# Designing a minibinder against an Acidobacteriota SHSP domain-containing protein

Target sequence: MRTRIQAVVLPSEVGDFADEVHQVFLELGRTLGAEGLTAECSPAIDIYETDDAIEVVVDLPGVDRGAVRVIIKGDDVLVAGEKTARKARGESSFHLVERGYGRFARAVRLARPCDSHGARATLVDGELRVRLPKIADRRGRGVQIPIDAPPSSSHAH

Starting binder: GLYRKVQELADESIRIIRAQGGKPGLYDFRFDFILDGQRWRAFLYVRVTPNDIDINVHLFPLR

The predicted pose of the binder on its target:
């Protein structure tokens, strides 16, 4: 009986998502098979702001849409999934492996309030793009309030 | 350190599996612990075959 132990420390950024990351990895392990439990990769992320939205862009070349999940919790966005090596048809063997494969989890904190229900994501040309509409802060807007006339006083005649 | 804690959790997971019959299969465990003031959550993914036990440990530092 041989016992092998491998351990990895996940980035602190995903600590609040520990259970969600766990569930994503269990789900994908059942769907994509056990062969994807090898190395972890860390996809690169850009975050930028437009007039009406914050966009999170994640490099996921070769990742199927079904192998990634986007979860929003409070002001944080989790991107988690698995990148598996695609095998050629027929028998094949690697001669060199430099591309990052394995499970990934990244989380980012949004710099301003966003509408999570309005959030949408696409995966096109190996770029996962999550667009989150911003919520306007209305507390600073001035509102003119009416000044009521005093209650009418009846004059007896 | 953390390396010794991982070994302890792996040993505990194996003990639990053996107490349940030690059958081949896939098992997962969650352990929470504190080490040097840092809170941790560990998930262990254990694969048991007739000849091998493979344990993958994912350690989350909790805020």
């Amino acid at each position: 009986m041989r016992t092998r132990i491998q351990a990895v420390v996940l980035p602190s950024e995903v600590g609040d998502f520990a259970d969600e990351v766990h569930q994503v990895f269990l789900e994908l392990g059942r769907t994509l098979g056990a062969e994807g439990l090898t190395a972890e990769c860390s996809p690169a992320i850009d975050i930028y702001e437009t007039d009406d939205a914050i966009e999170v862009v994640v490099d996921l070349p070769g990742v199927d849409r079904g192998a990634v999940r986007v979860i929003i919790k409070g002001d944080d966005v989790l991107v988690a999934g698995e990148k598996t090596a695609r095998k050629a048809r027929g028998e094949s063997s690697f001669h060199l492996v430099e591309r990052g494969y394995g499970r990934f989890a990244r989380a980012v904190r949004l710099a301003r309030p966003c509408d999570s229900h309005g959030a949408r994501a696409t995966l096109v040309d190996g770029e996962l793009r999550v667009r989150l509409p911003k919520i306007a802060d209305r507390r600073g807007r001035g509102v003119q309030i009416p000044i009521d006339a005093p209650p009418s006083s009846s004059h007896a005649h | 350190g953390l390396y010794r804690k991982v070994q302890e959790l792996a040993d505990e997971s194996i003990r639990i599996i053996r107490a349940q019959g030690g059958k081949p299969g896939l098992y997962d465990f969650r352990f929470d612990f504190i080490l040097d003031g840092q809170r941790w959550r560990a998930f262990l993914y254990v694969r048991v075959t007739p000849n091998d036990i493979d344990i993958n440990v994912h350690l989350f530092p909790l805020r």

All structures and effects on binding here are computed by a model, not measured.

## Trial 1: I to Y at position 53, I to L at position 55

What do these swaps in the binder's third strand do?

Prediction: Binding is essentially unchanged, so the starting design remains the baseline, the best design so far. Like the isoleucines, Y53 packs against target M1 and T3, and L55 against I5. Their backbone hydrogen bonds to target R2, R4 and Q6 persist, and such strand pairing can accommodate different side chains.

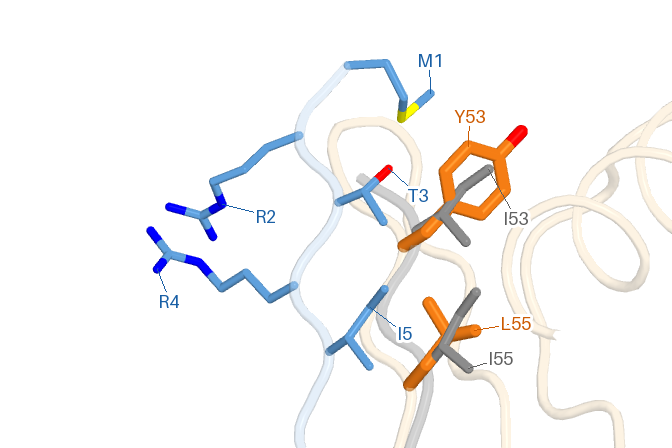
The swaps at 53 and 55 beside target M1 to I5, with old side chains gray, new ones orange and target residues blue. Each close-up shows one of several predicted models, with close polar atoms joined by dashes; the text counts only contacts that most of the models share.

## Trial 2: V to I at position 57, L to I at position 59

How do isoleucines fare farther along that strand?

Prediction: The model sees little difference, and the baseline stays. Binder residue 57 still rests on target A7 and residue 59 on V9, with backbone pairing to Q6, V8 and L10 intact. Isoleucine is hydrophobic and suits strands, which probably makes it an easy substitute.

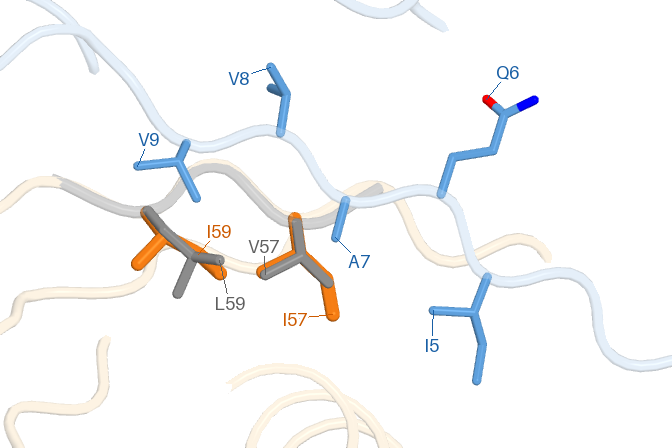
Isoleucines at 57 and 59 with target I5 to V9.

## Trial 3: R to G at position 41, L to K at position 59

What follows from removing one positive charge and adding another?

Prediction: The design is far less likely to bind, by the model, and is dropped. Binder R41 forms a salt bridge with target D19 in the baseline, while L59 covers V9. Glycine cannot make that bridge, and lysine brings charge to a hydrophobic contact. Either could be responsible, but the model finds no reliable arrangement to inspect.

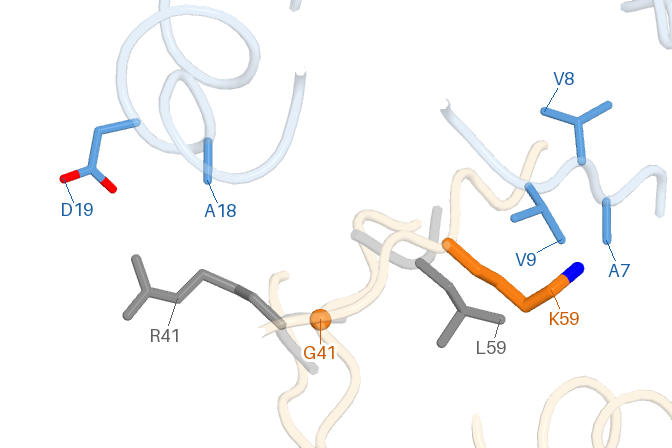
The swaps at 41 and 59 with target V9, A18 and D19.

## Trial 4: F to Y at position 60, L to S at position 62

What do hydroxyl groups near the binder's C-terminus do?

Prediction: They are predicted to weaken binding, so neither is kept. Y60 occupies the phenylalanine's patch of target L10, V14, A18 and V21, where a polar hydroxyl may be poorly accommodated. In the adjoining loop, S62 loses leucine's contact with target G15, though that also disappears harmlessly in trials 1 and 2.

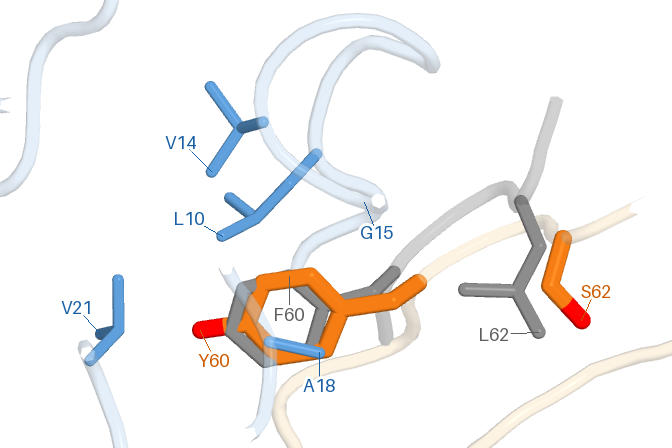
The swaps at 60 and 62 with target L10, V14, G15, A18 and V21.

## Trial 5: F to L at position 43, Y to F at position 45

How does the binder's second strand respond to smaller side chains?

Prediction: This variant is less likely to bind, by the model, and the baseline stands. L43 keeps target H22 but no longer reaches A18. F45 still packs on the target helix, adding F25, yet lacks the hydroxyl that hydrogen-bonds to H22. Either loss could outweigh the few contacts gained elsewhere.

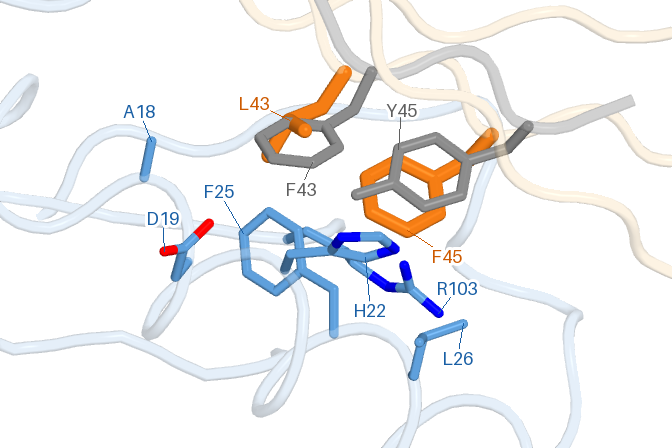
The swaps at 43 and 45 with target A18, H22, F25 and L26.

## Trial 6: D to E at position 52, V to I at position 57

Does lengthening these third-strand side chains matter?

Prediction: Binding holds about level, and neither swap is adopted. Either acid at binder position 52 only grazes target M1 and R2, while I57 reproduces valine's packing on A7.

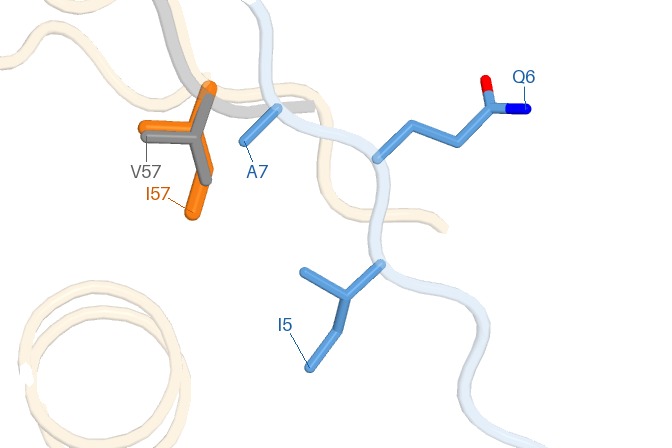
V to I at position 57 with target I5, Q6 and A7.

## Trial 7: I to F at position 14, D to S at position 54

What about a ring in the binder's helix and one less acid in its third strand?

Prediction: No real change emerges, so the baseline holds. F14 packs against target T3, which isoleucine only brushes, but binder I53 loses that contact, perhaps an even trade. S54, like the aspartate, hardly meets target R4.

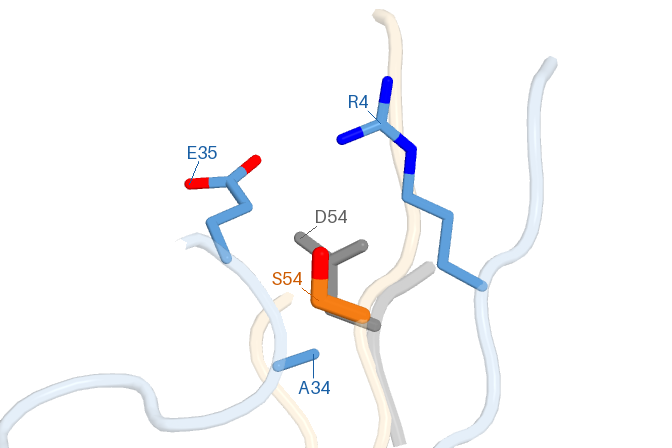
D to S at position 54 with target R4, A34 and E35.

## Trial 8: F to Y at position 43, T to K at position 49

What comes of a second-strand hydroxyl and a loop lysine?

Prediction: The pair is predicted to strengthen binding and joins the baseline. Y43 retains the ring's packing on target A18 and H22 and adds a hydrogen bond to D19, whose carboxylate is a natural hydroxyl partner. Binder D28 also gains a hydrogen bond to H22. K49, like threonine, merely skims target M1, so Y43 is the likelier contributor, although neither swap is tested alone.

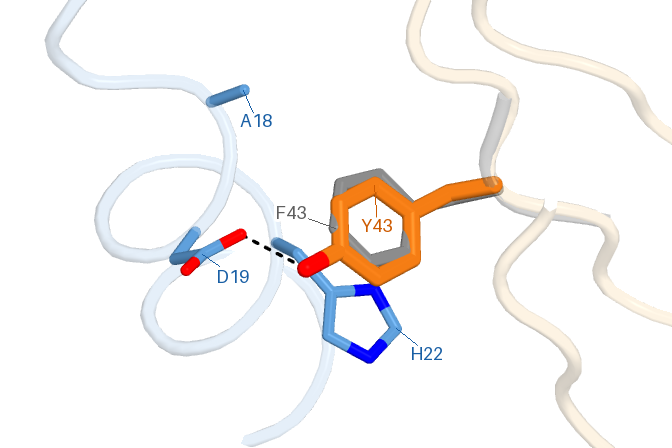
F to Y at position 43 with target A18, D19 and H22.

## Trial 9: Y to F at position 43, F to T at position 60

What happens when binder position 43 reverts and position 60 shrinks?

Prediction: Binding is predicted to weaken sharply, and both swaps are discarded. F43 gives up the hydrogen bond to target D19. T60 touches only A18, leaving L10, V14 and V21, and binder P61 and L62 lose their contacts too. Since the starting design also has F43, the uncovered hydrophobic patch probably explains much of the drop.

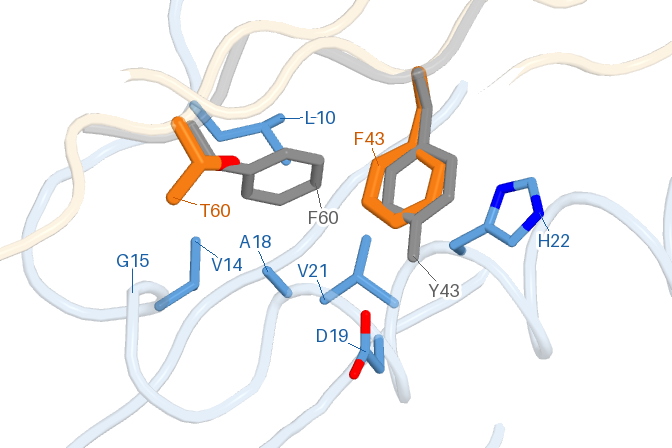
The swaps at 43 and 60 with target L10, V14, A18, D19 and V21.

## Trial 10: I to E at position 55, L to V at position 59

How does the pairing strand take an acid and a shorter hydrophobic residue?

Prediction: By the model, the design is less likely to bind, so it is set aside. Both positions keep their backbone bonds and their packing on target I5 and V9, though binder V6 loses A7. The contacts explain little, but holding a charged glutamate against hydrophobic I5 may be costly.

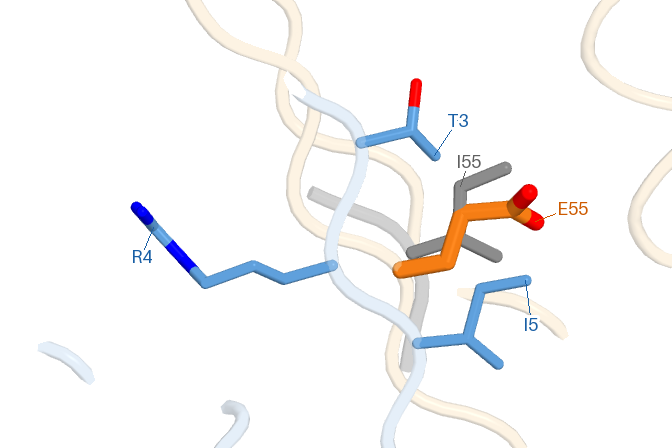
I to E at position 55 with target T3, R4 and I5.

## Trial 11: L to R at position 26, H to Y at position 58

What do a first-strand arginine and a third-strand tyrosine bring?

Prediction: The result is more likely to bind, by the model, and becomes the baseline. Y58 packs on target V8 and R103 as well as histidine's L10 and F25, and binder Y45 gains F25. R26 only brushes target G29, A34 and G33, where leucine has no lasting contact. The larger, less polar ring at 58 may fill its site better, but the starting design's histidine reaches the same residues, and the swaps' effects cannot be separated.

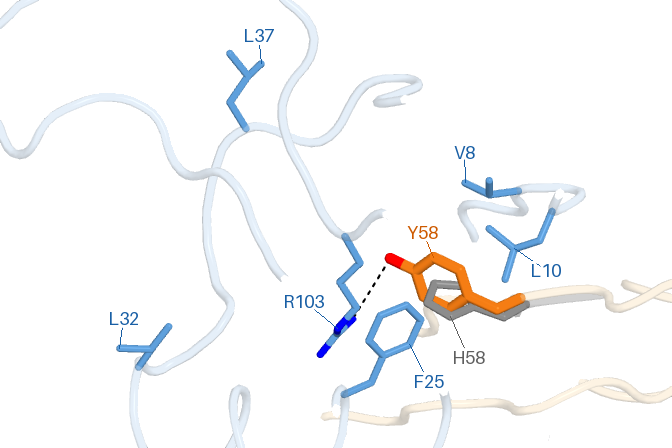
H to Y at position 58 with target V8, L10, F25 and R103.

## Trial 12: R to E at position 18, V to I at position 57

Does reversing a helix charge alongside the strand swap register?

Prediction: Binding scarcely moves, leaving the baseline in place. Neither residue at binder position 18 engages the target consistently, and I57 keeps valine's contacts.

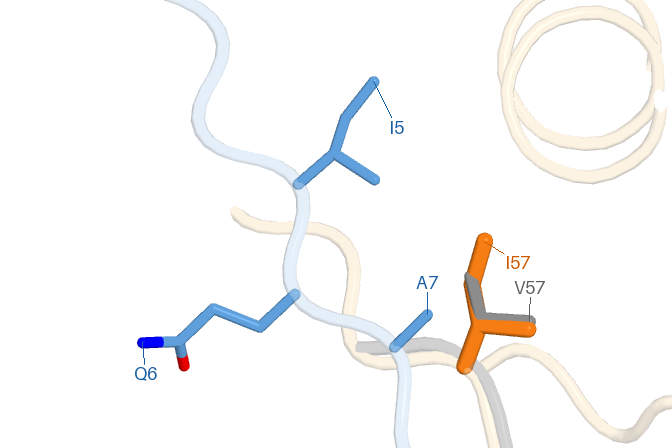
V to I at position 57 with target I5, Q6 and A7.

## Trial 13: R to K at position 47, P to V at position 61

How do these swaps in the binder's second and third strands fare?

Prediction: The variant is roughly as likely to bind, by the model, and is not retained. K47 loses arginine's salt bridge to target E35, and V61 sits more loosely on S12 than proline. Binder R63 gains contacts with target S12 and E13, possibly compensating.

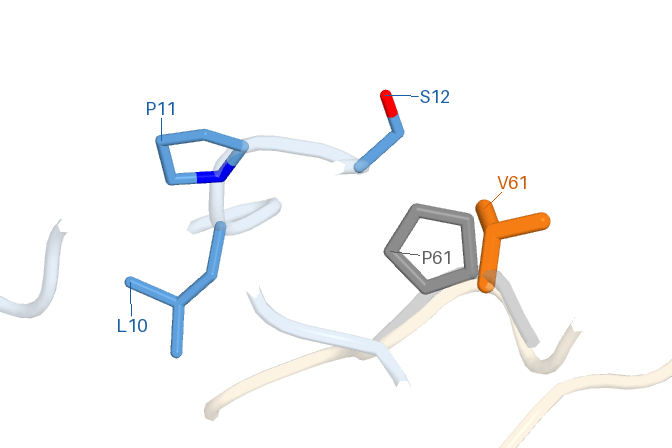
P to V at position 61 with target L10, P11 and S12.

## Trial 14: R to K at position 47, V to I at position 57

What if that lysine accompanies isoleucine at 57 instead?

Prediction: The outcome is about even, and the baseline stays. I57 preserves valine's contacts, while K47 has no stable target partner. The salt bridge to target E35 therefore looks dispensable, perhaps because water competes for both charges.

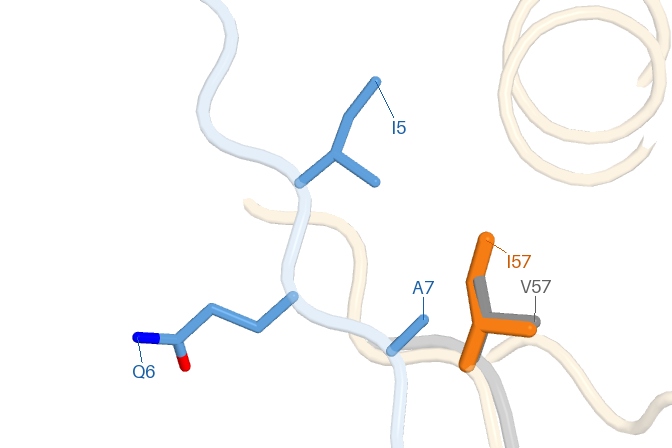
V to I at position 57 with target I5, Q6 and A7.

## Trial 15: N to D at position 51, V to I at position 57

What does a loop acid do in this combination?

Prediction: Binding stays much the same, and nothing carries forward. Binder residue 51 hydrogen-bonds to target R2 through its backbone, which aspartate supplies just as asparagine does. I57 again sits on target A7.

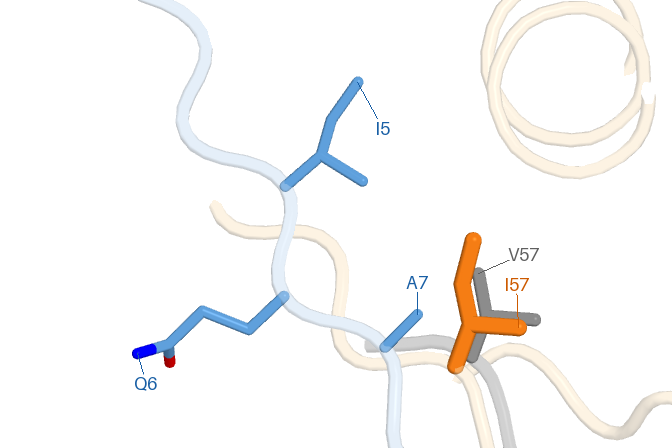
V to I at position 57 with target I5, Q6 and A7.

## Trial 16: D to V at position 28, Y to E at position 43

What if an acid leaves the binder's first strand and appears on its second?

Prediction: These swaps are predicted to weaken binding and are not kept. V28 loses aspartate's packing on target H22 and L26, and E43 retains only A18. The binder shifts, breaking its R41 bridge to target D19 and its Y45 hydrogen bond to H22. Losing the ring and placing a negative charge near D19 are plausible causes.

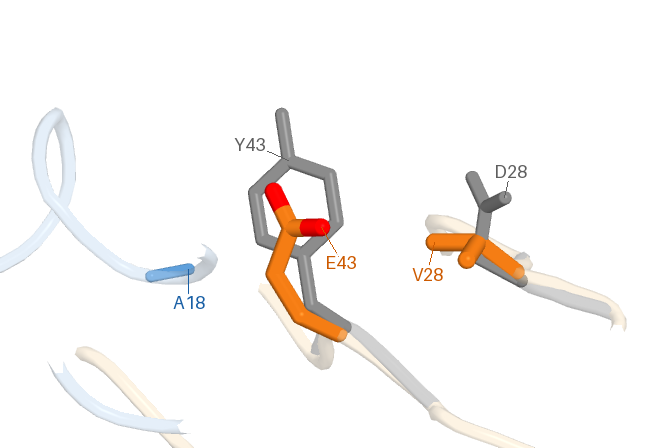
The swaps at 28 and 43 with target A18, the old binder overlaid on the new pose.

## Trial 17: I to E at position 34, V to I at position 57

How does a first-strand glutamate fare with isoleucine at 57?

Prediction: The model finds no appreciable change, so the baseline remains. Binder position 34 makes no steady contact with the target before or after, and I57 mirrors valine.

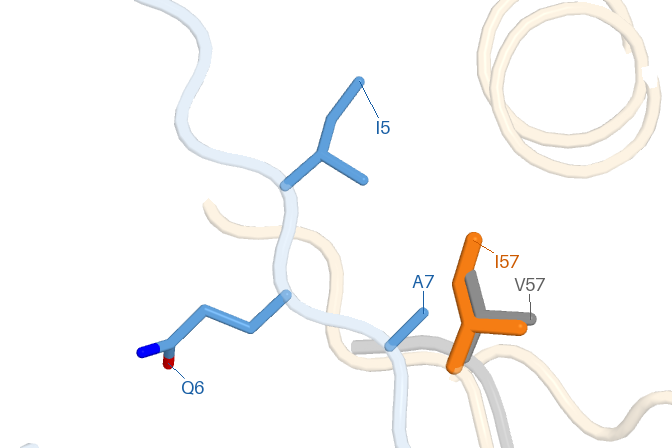
V to I at position 57 with target I5, Q6 and A7.

## Trial 18: D to I at position 54, F to Y at position 60

What does shifting polarity along the binder's third strand do?

Prediction: The design becomes less likely to bind, by the model, and is dropped. I54, like aspartate, only grazes target R4. Y60 keeps phenylalanine's contacts and adds G15, which binder L62 loses. Both trials with Y60 fare worse, suggesting that its hydroxyl suits this nonpolar patch poorly, though neither isolates it.

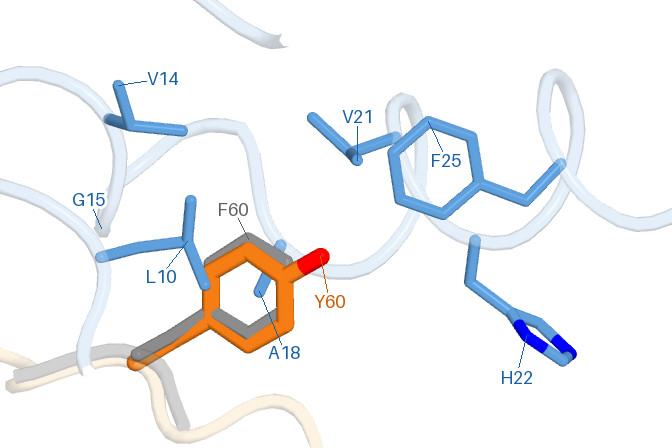
F to Y at position 60 with target L10, V14, G15, A18 and V21.

## What this target wants from a binder

The best design overall comes from trial 11. It carries R26, Y43, K49 and Y58, and is predicted to bind more strongly than the start.

Final binder: GLYRKVQELADESIRIIRAQGGKPGRYDFRFDFILDGQRWRAYLYVRVKPNDIDINVYLFPLR

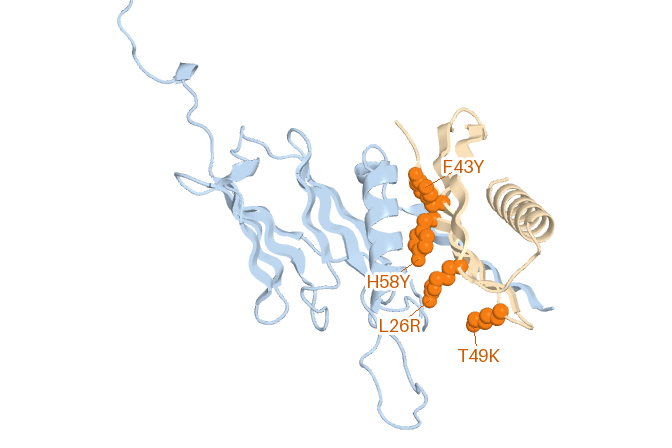
The final complex, with the target pale blue, the binder pale orange and side chains that differ from the start as orange spheres.

The predictions favor a binder strand that pairs with target R2 through L10, with hydrophobic side chains at 53, 55, 57 and 59, where modest substitutions are tolerated. On its other face, they favor Y58 against target V8, L10, F25 and R103, and F60 against L10, V14, A18 and V21. Along the target helix, they favor binder R41 and Y43 bonding to D19, and Y45 bonding to H22.

Although the swaps all come in pairs, the predictions argue against charge at binder positions 55 and 59, glycine at 41, losing the ring at 43 or the hydroxyl at 45, and small or hydroxyl-bearing residues at 60. Hydroxyls appear most useful where the target offers a polar partner.